# Single changes to an antibody Fv modelled against a DUF4325 protein

A lone histidine, on a loop just past the end of a strand, marks the site examined on the target, a DUF4325 domain-containing protein from Bacillales. The site also includes several lysines and a hydrophobic patch formed mostly by helices. All structures and binding effects reported here came from prediction rather than measurement.

Target sequence: MVIQITDHVNHCVTNADGDIIRNLILGELLNENIVTVSFKNVLGVSSSFMNSAFIALLDDVSFEVIKKHLKIVHSTKTINDMMKKGVESV

Starting Fv: VH: EVQLVQSGAEVKKPGASVKVSCKASGYTFTSYAMHWVRQAPGQGLEWIGYIFIKYGIITYRRKFQGRVTMTADTSTSTVYMELSSLRSEDTAVYYCARAGDKDTPVSPLAYWGQGTLVTVSS VL: DVQVTQSPSSLSASVGDRVTITCRSSQSSNNPFGYSSFSWYLHKPGKAPQLLIYEDDKRASGVPDRFSGSGSGTDFTLTISSLQPEDFATYYCQQIYGDIYTFGQGTKVEIK

Folding the sequences together gives this model.
Amino acid sequence: MVIQITDHVNHCVTNADGDIIRNLILGELLNENIVTVSFKNVLGVSSSFMNSAFIALLDDVSFEVIKKHLKIVHSTKTINDMMKKGVESV
Amino acid sequence: EVQLVQSGAEVKKPGASVKVSCKASGYTFTSYAMHWVRQAPGQGLEWIGYIFIKYGIITYRRKFQGRVTMTADTSTSTVYMELSSLRSEDTAVYYCARAGDKDTPVSPLAYWGQGTLVTVSS
Amino acid sequence: DVQVTQSPSSLSASVGDRVTITCRSSQSSNNPFGYSSFSWYLHKPGKAPQLLIYEDDKRASGVPDRFSGSGSGTDFTLTISSLQPEDFATYYCQQIYGDIYTFGQGTKVEIK
Repeated sequence: MVIQITDHVNHCVTNADGDIIRNLILGELLNENIVTVSFKNVLGVSSSFMNSAFIALLDDVSFEVIKKHLKIVHSTKTINDMMKKGVESV
Repeated sequence: EVQLVQSGAEVKKPGASVKVSCKASGYTFTSYAMHWVRQAPGQGLEWIGYIFIKYGIITYRRKFQGRVTMTADTSTSTVYMELSSLRSEDTAVYYCARAGDKDTPVSPLAYWGQGTLVTVSS
Repeated sequence: DVQVTQSPSSLSASVGDRVTITCRSSQSSNNPFGYSSFSWYLHKPGKAPQLLIYEDDKRASGVPDRFSGSGSGTDFTLTISSLQPEDFATYYCQQIYGDIYTFGQGTKVEIK
């Protein structure tokens, strides 16, 4: 499954924006399915969005499940740095 | 049967551009990413990037950013890779390679074209 | 940038020998959002590369069972249990990290 973020949210700002994306990802990960998330045309993200969309996945699925099944494409250094910082803060 | 057939050899001068084609058949063209890989004489394989048509996703290795453009023509099931501002070190065999998995660009390179020799010489 | 280093760069072996090639990546993923997998390719002059091993240890379709992949983390190994005449080629490991693909420098396997 491919999740194009801009198909599901207008902005990547709030926890509610993040929850929409997290629920789509989580639906695939709980069945151990491969899921690809694209940041194409995403102009910017907040830490609230990133925490709710991605970091909060660790509450429901293992580190290993995410690492093997979640594929992120068209990302940026800023987005990658935010993910790394978020993981380090947990 | 998956087949990838590339355009013929090219000879170019420094500063020119080259556009290599890769015609695909035997699968749903837009549902698989197409990658480009090159090998310069006496060197190893070097990944350039991919195009994933269905979702309009394109990623280039940083080294090639600004010099490479990947496009596709769905009516002919053909992917193109254009490399501009050619230098002698761009002399290489250029391969197209299809990703192994449907609906993701992130999978091993399972099917390969025959290669296209591009020679850059003054 | 990820660097992928193969060892050895070349080797000479006889038919029937066990051959081991190692692959090491500079990118250690302590981040679950950094997808990583390793693949191995065979390449002969004048031919397209051929996928041998993918997703660390899975054999591609039609690849003989004398080829095996193993490893974890940043260190991966291709083993050819009994070298055959058709196995004299250059072998490349490749890491997928995120959506960026990085090949090792290659290992040339020559007949002794």

HC and LC denote the binder's heavy and light chains, each numbered sequentially. In the starting model, CDR-H2 and CDR-L3 met at the histidine, target H74, and its neighbour V73. CDR-H3 contacted target T36, K71 and V73, while LC P32 and F33 of CDR-L1 covered the hydrophobic patch. Each step made one change to the parent sequence, the best design up to that point.

Step 1. Introducing LC D99S greatly decreased the binder's predicted affinity for the target. The CDR-L3 aspartate had rested against target V73 and hydrogen-bonded to the backbone of H74, whereas the serine variant could not be placed reliably. A shorter, neutral side chain probably could not maintain that bond.

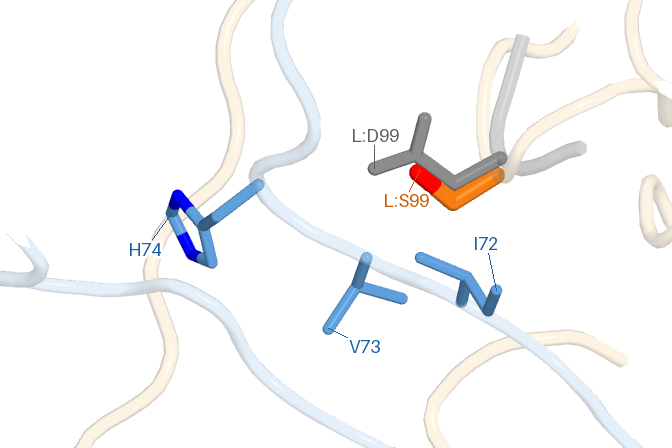
LC D99S beside target I72, V73 and H74, with the old side chain in gray, the new one in orange and target residues in blue. Dashes in these pictures mark polar contacts in a single prediction; the text follows the consensus of the predictions, so the two can differ.

Step 2. Set against the parent sequence, the LC N31I variant showed inferior predicted binding. The CDR-L1 asparagine had only grazed target F63, K84 and V87, yet isoleucine left the binding geometry uncertain. Such light contacts did not explain the loss, although a branched side chain may have disturbed the loop.

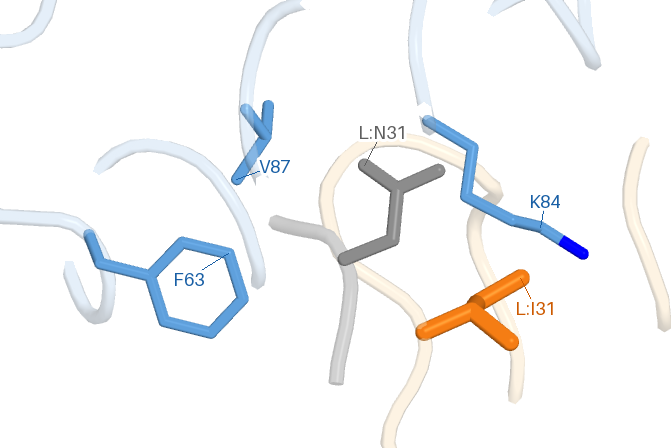
LC N31I with target F63, K84 and V87.

Step 3. Once HC G56D was introduced, the Fv was predicted to bind neither more tightly nor more weakly. This CDR-H2 position kept its backbone hydrogen bond to target K40 and added a salt bridge to the same lysine. The cost of desolvating the charges may have offset their attraction, and glycine was retained.

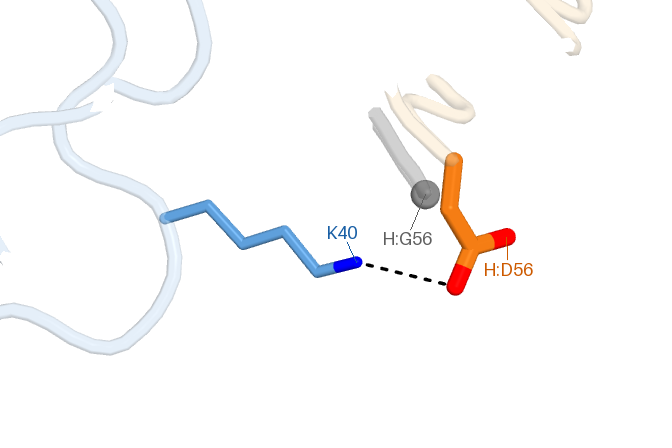
HC G56D with target K40.

Step 4. Computationally, the binder carrying LC Y35F bound unfavorably compared with the parent sequence. The CDR-L1 tyrosine had lain against target K71, and phenylalanine gave no dependable model of the complex. Only the hydroxyl had been removed, suggesting that it mattered, though it had shown no hydrogen bond to the target.

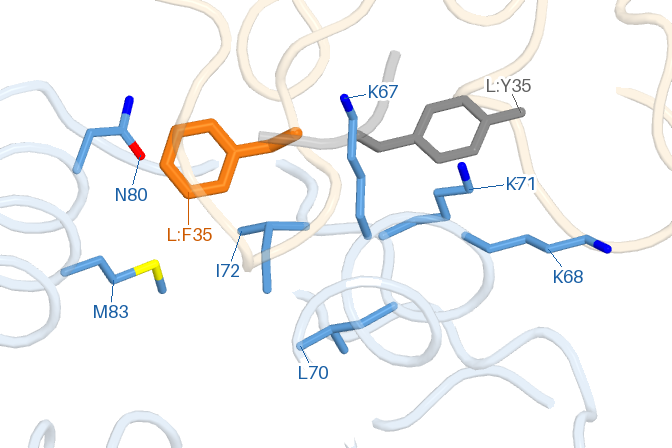
LC Y35F among target residues including K67, K68 and K71.

Step 5. Modelled in complex with the target, the LC D99E variant appeared to be a much stronger binder. Like aspartate, glutamate contacted target V73 and hydrogen-bonded to the H74 backbone, so its extra methylene may have allowed better geometry for the same bond. Elsewhere, HC T104 traded its hydrogen bond to target T36 for packing against K71, HC P105 moved from target V73 to T36, and HC Y55 lost its backbone bond to target Q4. The change was carried forward.

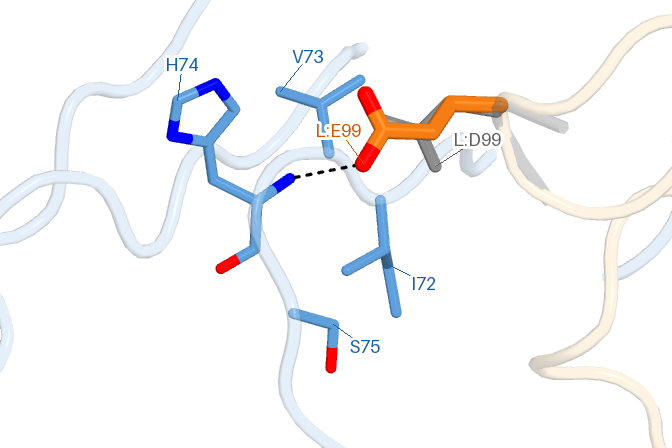
LC D99E with target I72, V73, H74 and S75.

Step 6. With LC N30D introduced, predicted affinity fell. Both asparagine and aspartate at this CDR-L1 position merely brushed target F63. In CDR-H3, HC T104 returned from target K71 to its T36 hydrogen bond, and HC P105 lost contact with target T36. These distant shifts offered no clear explanation.

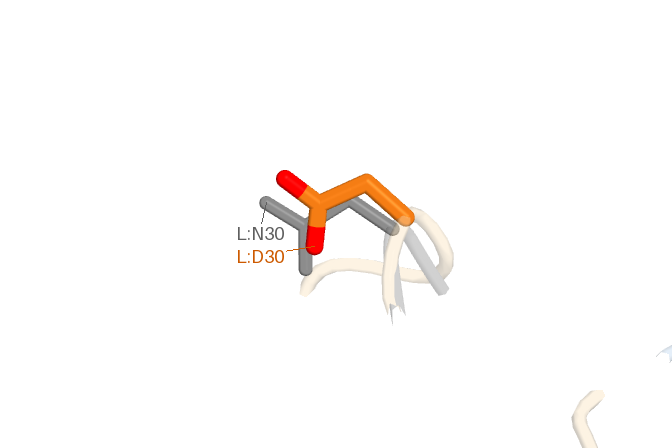
LC N30D, with no target residue close enough to be drawn.

Step 7. Introducing LC Y35W sharply decreased the computed affinity. Tryptophan lay against target K71 as tyrosine had, while HC T104 again exchanged target K71 for T36. Preserving an aromatic contact was therefore not enough, perhaps because the larger ring fitted poorly or lacked tyrosine's hydroxyl.

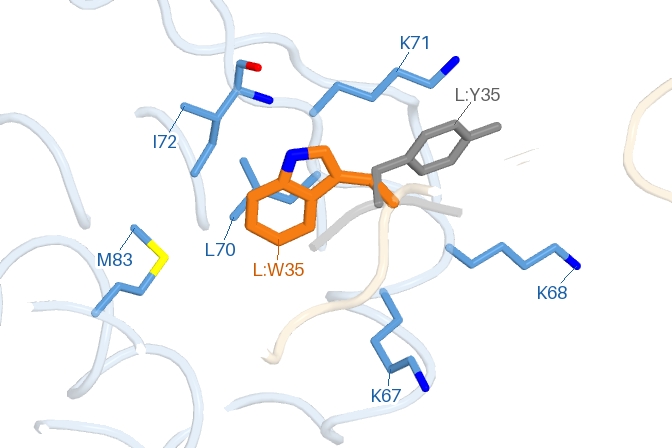
LC Y35W among target residues including K68, L70 and K71.

Step 8. When the HC P105M variant was compared with the parent sequence, its predicted binding was far inferior. Proline had sat against target T36, and methionine yielded no trustworthy bound arrangement. The proline ring plausibly held CDR-H3 in a shape that presented neighbouring HC V106 to target K71.

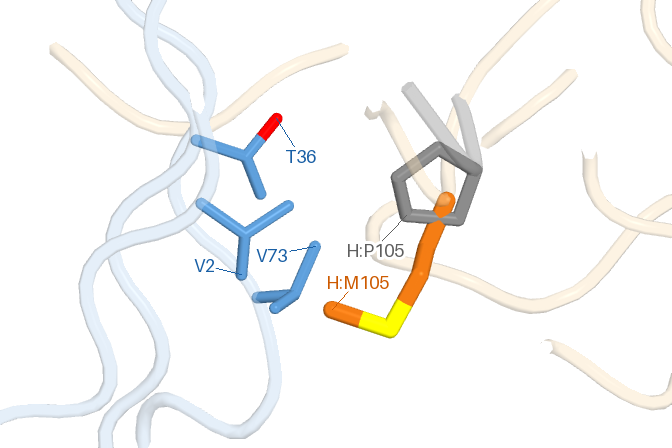
HC P105M with target V2, T36 and V73.

Step 9. Once HC I57L was introduced, the Fv became a tighter binder in the model. Isoleucine in CDR-H2 had contacted target V73 and H74, whereas leucine contacted K40 and H74. Branching farther from the backbone may have suited the lysine's aliphatic stem. The CDR-H3 shifts of step 6 recurred, so they alone did not distinguish gains from losses. Leucine joined the parent sequence.

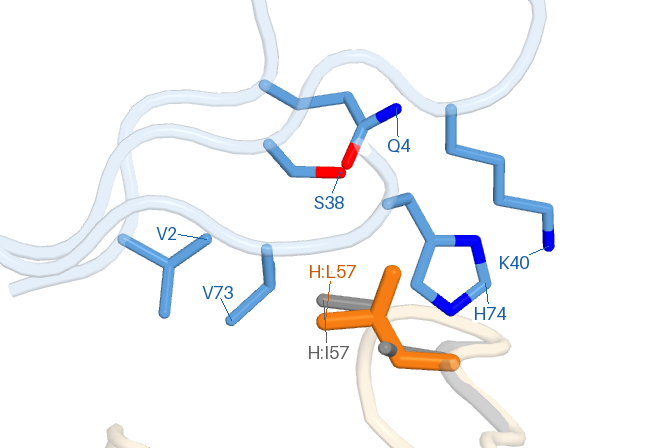
HC I57L among target residues including K40, V73 and H74.

Step 10. Computationally, the binder carrying LC Y35D bound far less favorably than the parent sequence. Tyrosine had by now rested against both target K68 and K71, while aspartate touched K67 instead. HC V106 lost its backbone hydrogen bond to target K71, and LC K58 came close to the like-charged target K68. An acid among lysines apparently could not replace the ring's packing.

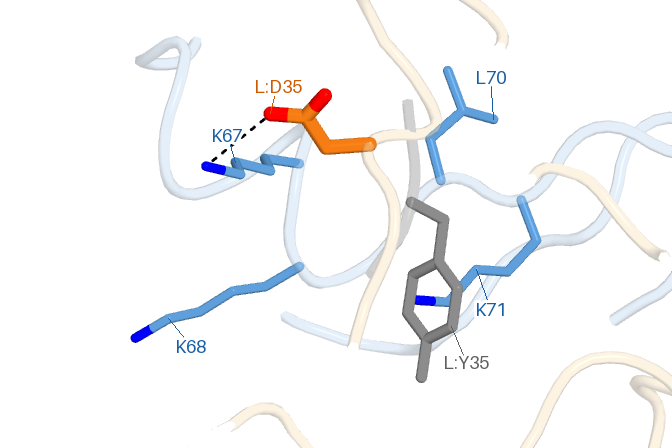
LC Y35D with target K67, K68, L70 and K71.

Step 11. The LC E99K variant, modelled with the target, was seemingly a much weaker binder. Glutamate had engaged target V73 and the H74 backbone, but lysine produced no convincing complex. Its side chain cannot accept a hydrogen bond as a carboxylate does, and its positive charge probably suited this lysine-rich site poorly.

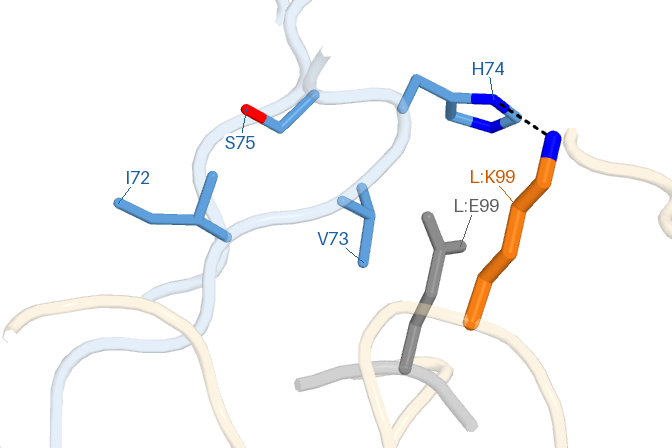
LC E99K with target I72, V73, H74 and S75.

Step 12. With HC F52S introduced, predicted affinity held about steady. The CDR-H2 phenylalanine had made only glancing contact with target V2, and serine made no lasting contact, while LC S29 gained a backbone hydrogen bond to target K67. The ring seemed to contribute little, but the parent sequence was kept.

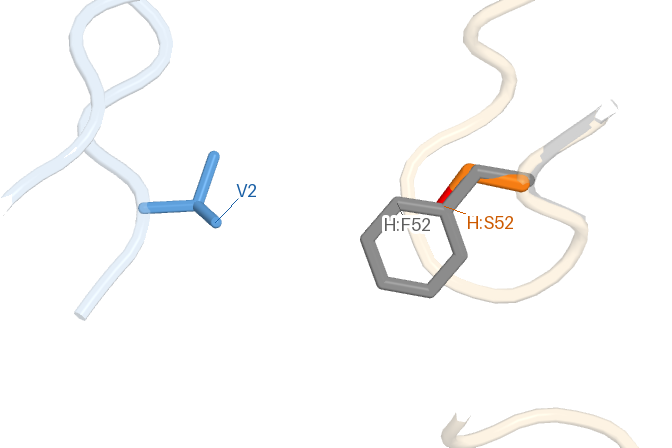
HC F52S with target V2.

Step 13. Introducing LC Y35L decreased the modelled affinity. Leucine gave up tyrosine's packing against target K68 and K71 and found no stable partner, although HC T104 gained contact with target I34. As in step 10, the backbone bond from HC V106 to target K71 disappeared and LC K58 approached target K68. Tyrosine may thus have helped position the surrounding loops.

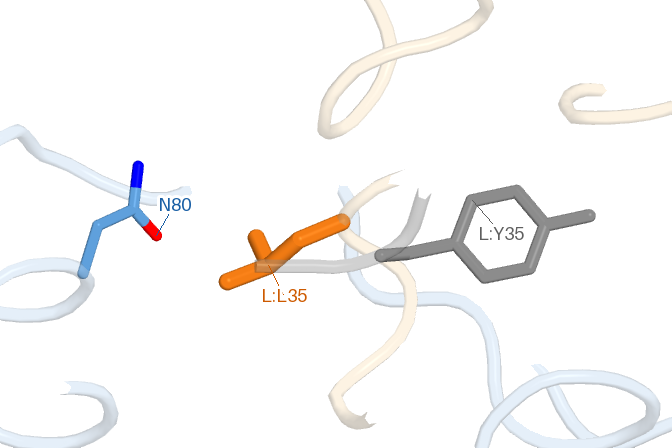
LC Y35L with target N80, the old binder laid onto the new pose.

Step 14. Set against the parent sequence, the LC G34I variant showed superior predicted binding. The CDR-L1 glycine had scarcely reached target K67, whereas isoleucine packed against target N80, on a helix bordering the hydrophobic patch. The added side chain probably extended the surface buried by adjacent LC F33. The change was carried forward.

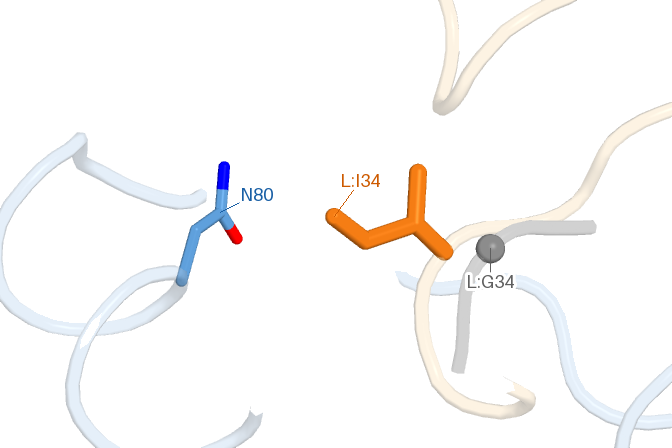
LC G34I with target N80.

Step 15. Once HC A99L was introduced, predicted binding was neither clearly tighter nor clearly weaker. Neither residue at the base of CDR-H3 made sustained contact with the target. HC P105 gained packing against target T36 and V73 without evident benefit, and alanine was retained.

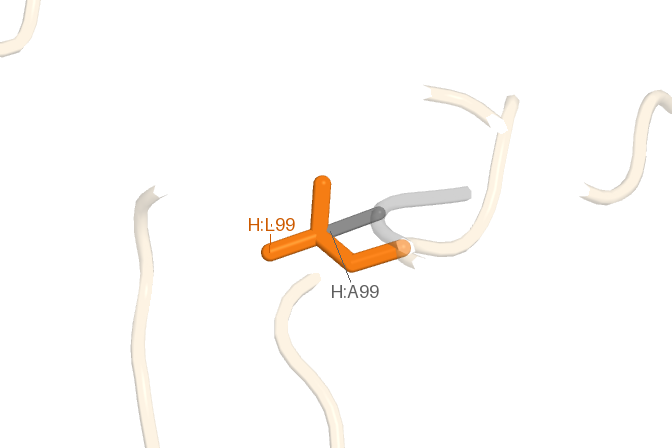
HC A99L, with no target residue near enough to be shown.

The best design was that of step 14, which combined LC D99E, HC I57L and LC G34I. It was predicted to bind far better than the starting Fv, and its interface was modelled with confidence.

Final Fv: VH: EVQLVQSGAEVKKPGASVKVSCKASGYTFTSYAMHWVRQAPGQGLEWIGYIFIKYGLITYRRKFQGRVTMTADTSTSTVYMELSSLRSEDTAVYYCARAGDKDTPVSPLAYWGQGTLVTVSS VL: DVQVTQSPSSLSASVGDRVTITCRSSQSSNNPFIYSSFSWYLHKPGKAPQLLIYEDDKRASGVPDRFSGSGSGTDFTLTISSLQPEDFATYYCQQIYGEIYTFGQGTKVEIK

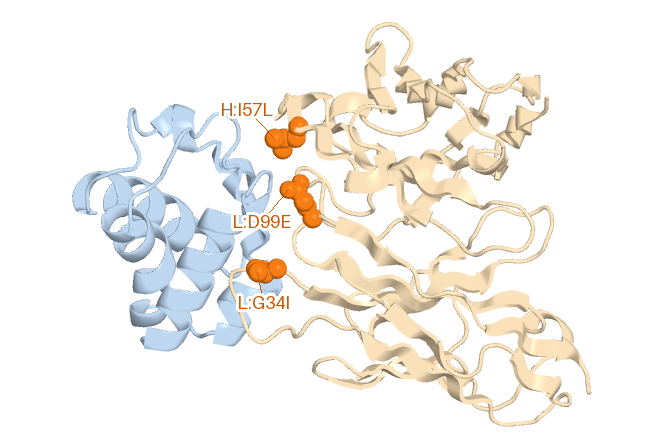
The whole final complex, with the target in pale blue, the binder in pale orange and the side chains that differ from the start as orange spheres.

Overall, the predictions favored a binder that held both the target's K71–H74 segment and its hydrophobic patch. Around target H74, they preferred an acid at LC 99, glutamate much more than aspartate, and leucine over isoleucine at HC 57, accompanied by hydrogen bonds from HC I58 and T59. At target K71, they favored tyrosine at LC 35 over every replacement tried, along with proline at HC 105 beside the backbone bond of HC V106. The patch, including target F54, I55, F63, I66, M83 and V87, was covered by nonpolar LC P32 and F33, whose importance was inferred from contacts alone. Next to them, isoleucine at LC 34 was preferred to glycine.

The predictions disfavored serine or lysine at LC 99, methionine at HC 105, and the changes tried at LC N30 and N31, even though those asparagines hardly met the target. They gave no clear reward for an added salt bridge at HC 56 or for extra bulk at HC 99, where the side chain did not engage the target.